Target, a DUF6883 domain-containing protein from Chloroflexota: MRIIGEVVIPPDKLSRYLLVWRPKSDKSQFLAQAGFTTQNTTDLDRALRRLVIENDAIPDRRDEYGQFVQIEGLLTGPSATLHVVIVWIRPANDARFRFVTLKPAR

Starting binder, a nanobody (VHH): EVQLVESGGGLVQPGGSLRLSCAASGYSVDELKMGWYRQAPGKGREFVAAIRRGFGPKYADSVKGRFTISRDNSKNTVYLQMNSLRAEDTAVYYCAALDPDAGLKEYWGQGTQVTVSS

Folding the sequences together gives this model.
Amino acid sequence: MRIIGEVVIPPDKLSRYLLVWRPKSDKSQFLAQAGFTTQNTTDLDRALRRLVIENDAIPDRRDEYGQFVQIEGLLTGPSATLHVVIVWIRPANDARFRFVTLKPAR
Amino acid sequence: EVQLVESGGGLVQPGGSLRLSCAASGYSVDELKMGWYRQAPGKGREFVAAIRRGFGPKYADSVKGRFTISRDNSKNTVYLQMNSLRAEDTAVYYCAALDPDAGLKEYWGQGTQVTVSS
């Protein structure tokens, strides 16, 4: 299925989670390979939204918060392209999918 | 692997309070969905409460207003504050985690017994 319409990407997920080094489950070193840093968070936001438009969403499980979907695709940054899986959730009371996390594909 | 260890269970009178703890290792609790579930004798496991970054906490209707889930990231620990306990709250309480990076894999603790009896 293709997600049509706006998605929710909380700015704090970009500026305080994805792009900030963490001792466990760090995403920042992976994303830096494509040139994403805290200095260009809008580039990451745009790349994530482009990936949603260009790829099919695959339904996953549902939990108390809502319906998960995964989108596998290419995340193009300023200096390189990464192959990723993005996890999204559609809450029971919202039509919009909300960003959960990303991980390297495979 | 995520490992979860519950503690804080015990015997308490109706109307009393307990605080359960769930210490996690192997992954940061702030990026997992963390939850509490319970199982009374002869019944299936039921949802109690959940916490997930970016969402408000969720509660089963039977515990709303009495139980509070919270998270301490510095201790990598999740808590369940249980107030106004009733006999029907008697169960083994399990901590569970859902890891979105591992195909939504579920991890479960061993459980801690809560008994509400006079």

The site spans the target's strands, including D60, R61, D63, F68, V87, I89 and V100, together with loop residues R22, S25, E64 and Y65 and helix residues Y17 and K27. It mixes charged groups with aromatic and aliphatic surface, and the nanobody meets it with all three CDRs and part of its framework. Residues are numbered sequentially along each chain, not by an antibody scheme.

Every structure and binding effect here is computed, and nothing has been measured. Each variant is compared with the parent sequence, the best design up to that point.

## Variant 1: position 104

What does L104I, in the binder's CDR3, do?

Result: It is predicted to diminish binding greatly. In the parent sequence, L104 lies against target D60, R61 and F68 and makes a backbone hydrogen bond to R61. The variant has no reliable pose. Isoleucine is just as hydrophobic but branches closer to the backbone, so shape probably matters here.

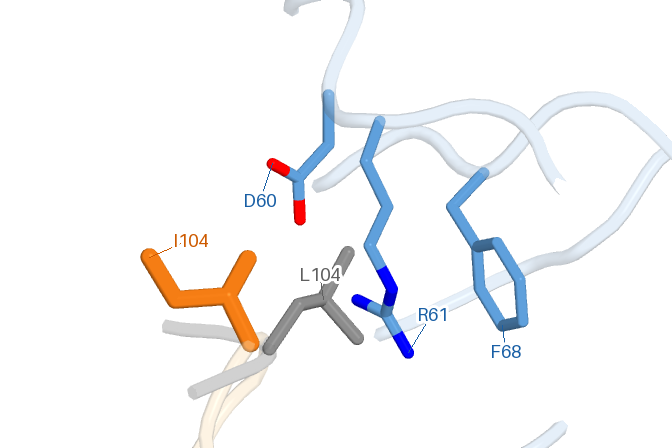
L104I beside target D60, R61 and F68, with the old side chain gray, the new one orange and target residues blue. Throughout, dashed lines are the polar contacts of just the one model drawn; some don't hold up in repeat predictions, and the text doesn't count them.

## Variant 2: positions 30 and 104

How does the binder fare with D30K in CDR1 and L104K in CDR3?

Result: The pair is predicted to diminish binding sharply, leaving no dependable pose. D30K puts a positive charge where the binder had a salt bridge to target R22, while L104K brings one toward target F68 and R61. Either could be responsible.

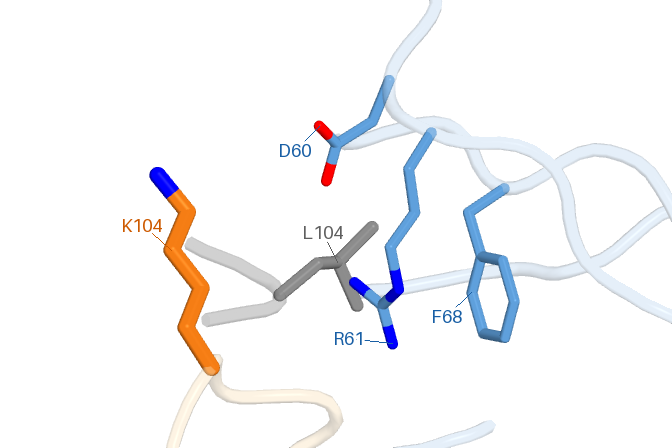
L104K with target D60, R61 and F68.

## Variant 3: positions 98 and 100

What follows from L98F and P100K, both in CDR3?

Result: Together they are predicted to diminish binding. Binder L98 rests on target F68, and binder P100 on target V100 and T101; where their replacements sit is uncertain. A bulkier ring may crowd the interface, and losing proline may loosen the loop, but the effects cannot be separated.

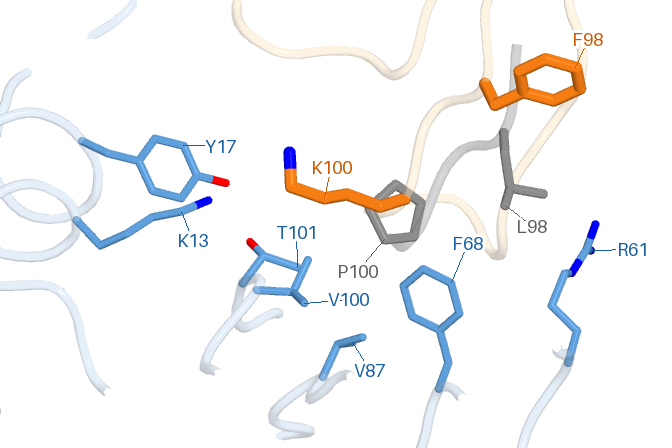
P100K and L98F, with target residues including F68, V100 and T101.

## Variant 4: position 31

What is the effect of E31K in CDR1?

Result: This mutation is predicted to diminish binding substantially. Binder E31 forms a salt bridge with target K13 and touches target Y17, whereas the variant cannot be placed with confidence. With target R22 and K24 also nearby, the likely explanation is that lysine meets repulsion where glutamate found attraction.

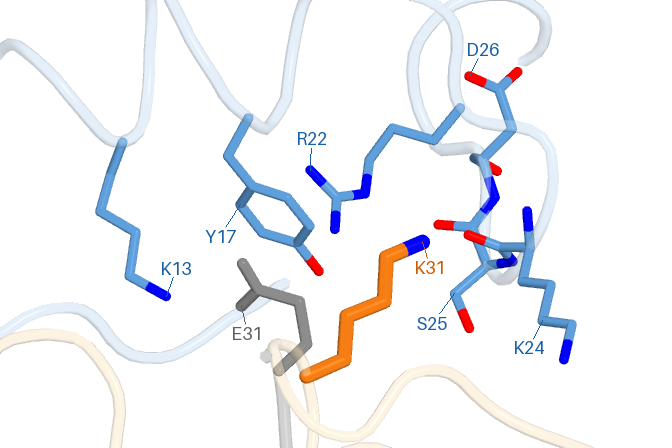
E31K laid onto the parent's pose, near target K13, Y17, R22 and K24.

## Variant 5: position 33

And K33Y, also in CDR1?

Result: Tyrosine is predicted to diminish binding, and the pose becomes uncertain. Binder K33 pairs with two target acids, D63 and E64, while lying against target Y65. A tyrosine could offer packing surface but cannot balance those charges, which probably explains the loss.

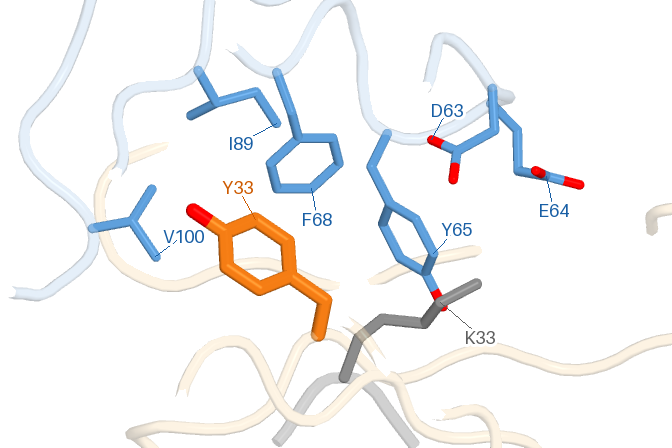
K33Y with target D63, E64, Y65 and F68.

## Variant 6: positions 101 and 106

Where do the CDR3 mutations D101E and E106T lead?

Result: The combination is predicted to diminish binding. In the parent sequence, D101 has a salt bridge to target K27 and a backbone hydrogen bond to target K103, and E106 pairs with target R61. One mutation lengthens an acid and the other replaces an acid with a short, branched residue. No trustworthy pose shows which matters more.

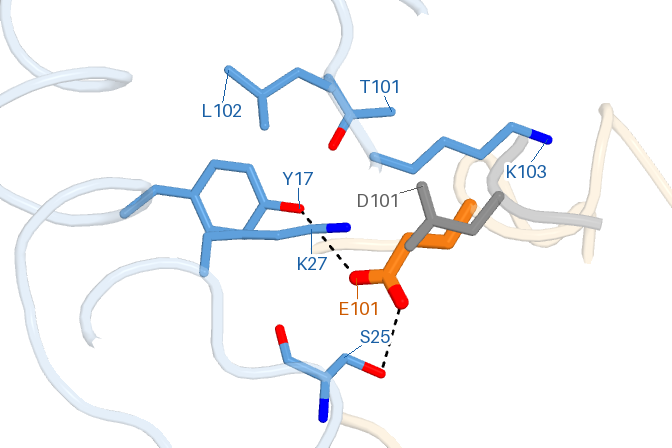
D101E with target Y17, S25, K27 and K103.

## Variant 7: position 104

How does L104E in CDR3 compare with the parent sequence?

Result: It is predicted to diminish binding, with no well-defined pose. Glutamate might seem a partner for target R61, but leucine here also contacts the target's acidic D60 and aromatic F68. Partly burying a carboxylate beside them is probably costly.

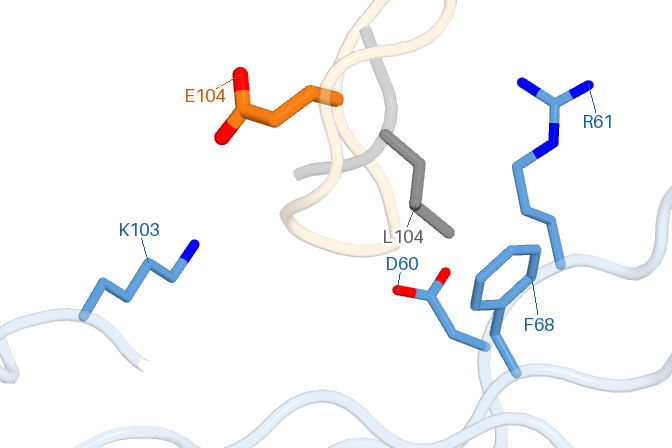
L104E laid onto the parent's pose, with target D60, R61, F68 and K103.

## Variant 8: positions 52 and 99

What happens with R52I in CDR2 and D99N in CDR3?

Result: This variant is predicted to diminish binding markedly, and its placement is unreliable. Binder R52 forms a salt bridge with target D63 and stretches across target Y65 and F68; binder D99 has no persistent target contact. Isoleucine may be too short to cover those rings, though this pair alone cannot assign the blame.

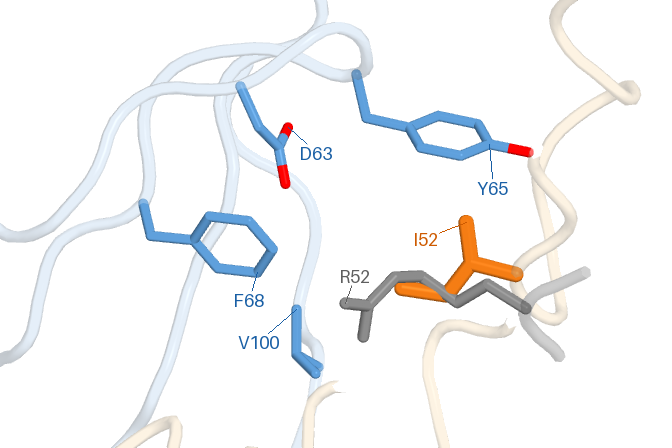
R52I with target D63, Y65, F68 and V100.

## Variant 9: position 106

What about E106I, near the end of CDR3?

Result: The mutation is predicted to diminish binding by a wide margin. It removes the binder's acid from the salt bridge with target R61, and no credible pose emerges. That need not be the whole cause: isoleucine, like the threonine tried earlier, branches next to the backbone and may disturb the loop.

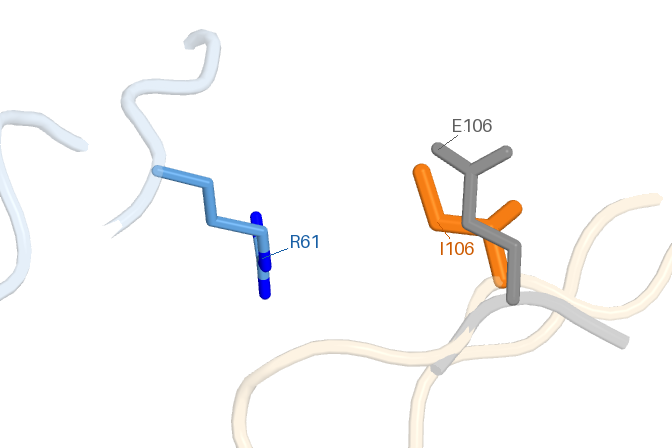
E106I with target R61.

## Variant 10: positions 58 and 104

What comes of combining K58V in CDR2 with L104E in CDR3?

Result: The two are predicted to diminish binding heavily, without a settled pose. L104E again replaces the leucine against target F68, and K58V shortens a side chain that lies along target Y65. Since L104E alone does less harm, K58V appears to add a cost of its own.

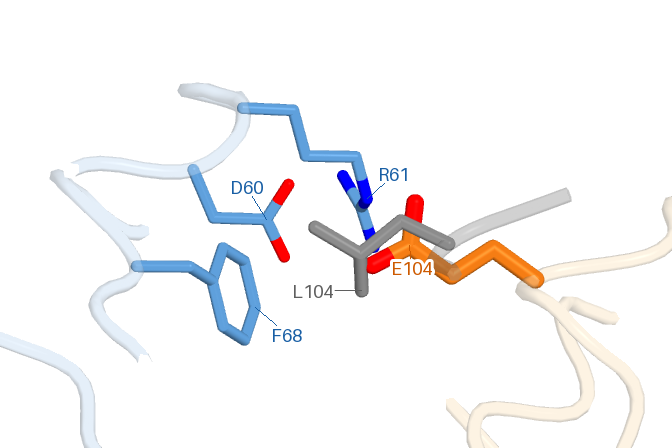
L104E with target D60, R61 and F68.

## Variant 11: positions 51 and 52

How do the CDR2 neighbors I51L and R52W affect the binder?

Result: They are predicted to boost binding, and both enter the parent sequence. Binder W52 gives up arginine's salt bridge to target D63, but keeps the packing on target Y65 and F68, extends it to I89 and V100, and adds a backbone hydrogen bond to Y65. Binder L51 also gains a backbone hydrogen bond to Y65, which I51 only grazed. The broad indole plausibly suits this hydrophobic patch, although neither mutation is tested alone.

CDR1 rearranges too. Binder E31 leaves target K13 and Y17 and takes over the R22 salt bridge from binder D30, while binder G26 and Y27 pick up contacts with target K24.

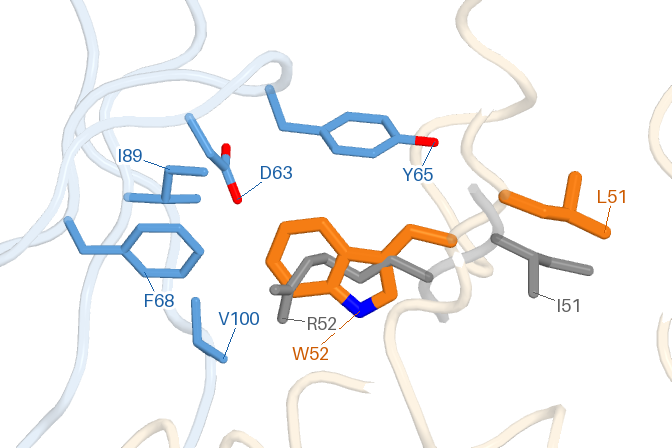
R52W and I51L with target D63, Y65, F68, I89 and V100.

## Variant 12: position 53

What does the charge reversal R53D in CDR2 do?

Result: It is predicted to leave binding about the same, so R53 stays. Neither side chain holds a contact with the target, which probably explains the tolerance. Elsewhere, binder Y27 and D101 lose their packing on target K24 and S25, respectively, at no evident cost.

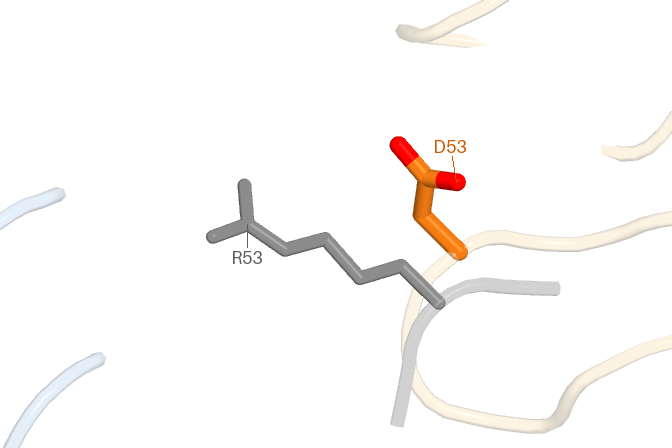
R53D, with no target residue close enough to draw.

## Variant 13: positions 52 and 55

How does CDR2 respond to W52M with F55D?

Result: These mutations are predicted to diminish binding severely, and the pose is no longer reliable. Binder W52 covers target Y65, F68, I89 and V100, and binder F55 lies on target Y65, I89 and R98. Removing both rings probably strips much of the hydrophobic contact, and any attraction between aspartate and target R98 appears not to compensate.

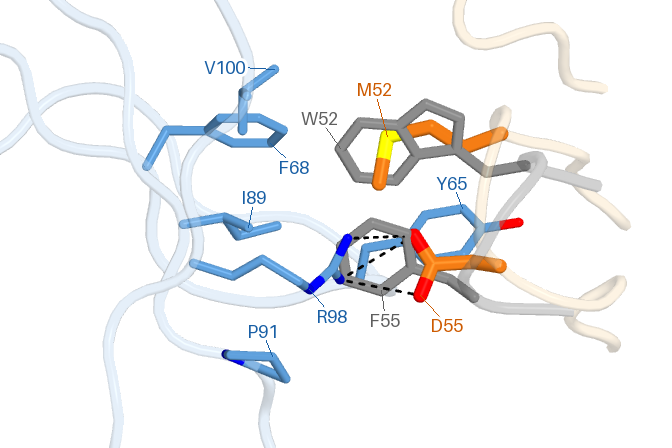
W52M and F55D with target Y65, F68, I89, R98 and V100.

## Variant 14: position 99

What does D99N in CDR3 do by itself?

Result: It is predicted to boost binding and joins the parent sequence. Neither aspartate nor asparagine keeps a target contact, and binder Y27 loses its packing on target K24, so the contacts do not explain the gain. The result does point toward R52I as the problem in variant 8, though the parent sequence has since changed.

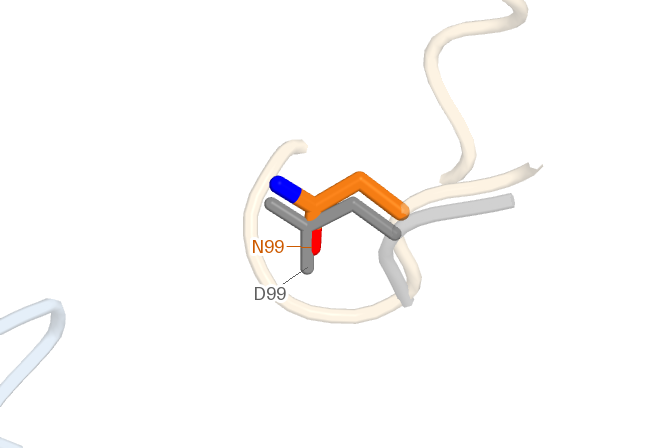
D99N, with no target residue near enough to show.

## Variant 15: positions 98 and 104

What happens when L98F and L104I are paired in the current CDR3?

Result: The pair is predicted to diminish binding. Binder L98 touches target R61 and F68, whereas F98 keeps only F68. Binder L104 packs against target D60, F68 and V87 and hydrogen-bonds through the backbone to R61, whereas I104 merely brushes D60 and R61. This withdrawal fits the shape argument from variant 1, though L98F may contribute.

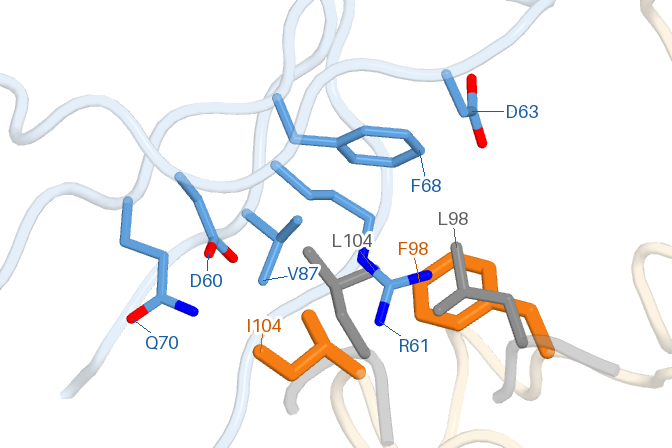
L104I and L98F with target D60, R61, F68 and V87.

## Variant 16: positions 31 and 106

What is the effect of E31D in CDR1 with E106L in CDR3?

Result: Together they are predicted to boost binding, and both are kept. The shorter binder D31 preserves the salt bridge to target R22. Binder L106 gives up the salt bridge to target R61 and hardly reaches it, and binder D101 loses a hydrogen bond to target Y17. These contacts do not account for the gain, and neither mutation can be credited alone. The R61 salt bridge appears dispensable in this background, so the trouble with E106I may have been its branching.

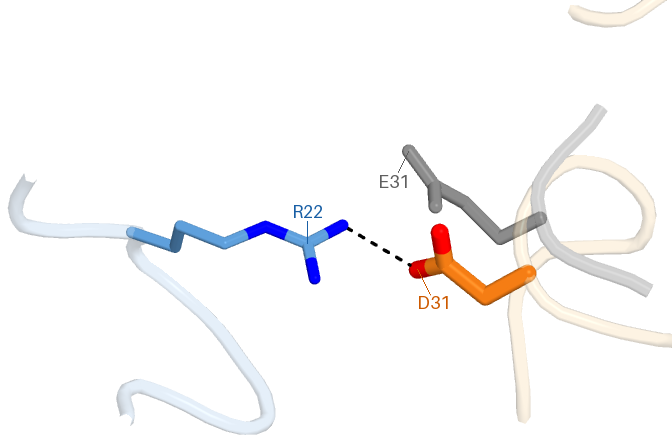
E31D with target R22.

## What the target wants

The best design carries E31D, I51L, R52W, D99N and E106L. It is predicted to boost binding greatly over the starting nanobody, and its modelled interface is confident.

Final sequence: EVQLVESGGGLVQPGGSLRLSCAASGYSVDDLKMGWYRQAPGKGREFVAALWRGFGPKYADSVKGRFTISRDNSKNTVYLQMNSLRAEDTAVYYCAALNPDAGLKLYWGQGTQVTVSS

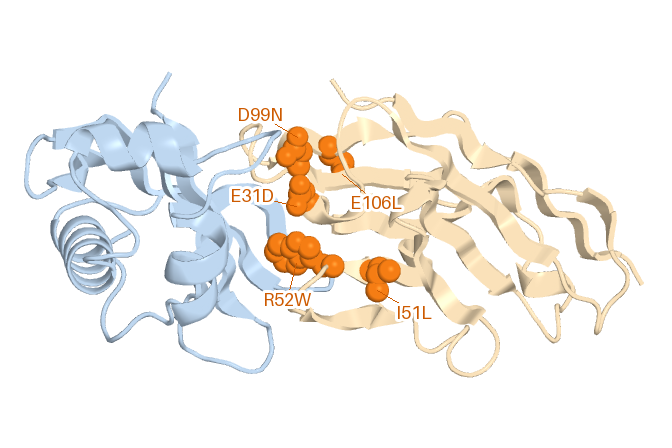
The final complex, with the target pale blue, the binder pale orange and side chains that differ from the start as orange spheres.

The predictions favor aromatic cover for the target's hydrophobic patch: binder W52 over Y65, F68, I89 and V100, with binder F55 beside it and the long K58 side chain along target Y65. In CDR3 they favor leucine at 104, fitted against target D60, F68, Q70 and V87. Binder L98 and P100 complete that packing, though their replacements are only tested in pairs.

Around this core, they favor matched charges: an acid at binder position 31 for target R22, and lysine at 33 for target D63 and E64. Binder D101 retains its pairing with target K27, and framework Y37 and F47 hold target E64. Binder position 53 tolerates a charge reversal, and asparagine is preferred at 99 for reasons the contacts do not show.

The predictions argue against isoleucine or a charged residue at binder position 104, lysine at 31, tyrosine at 33, valine at 58, and removing the rings at 52 and 55 together. At 106 they accept leucine in the final design but disfavor the variants that branch next to the backbone.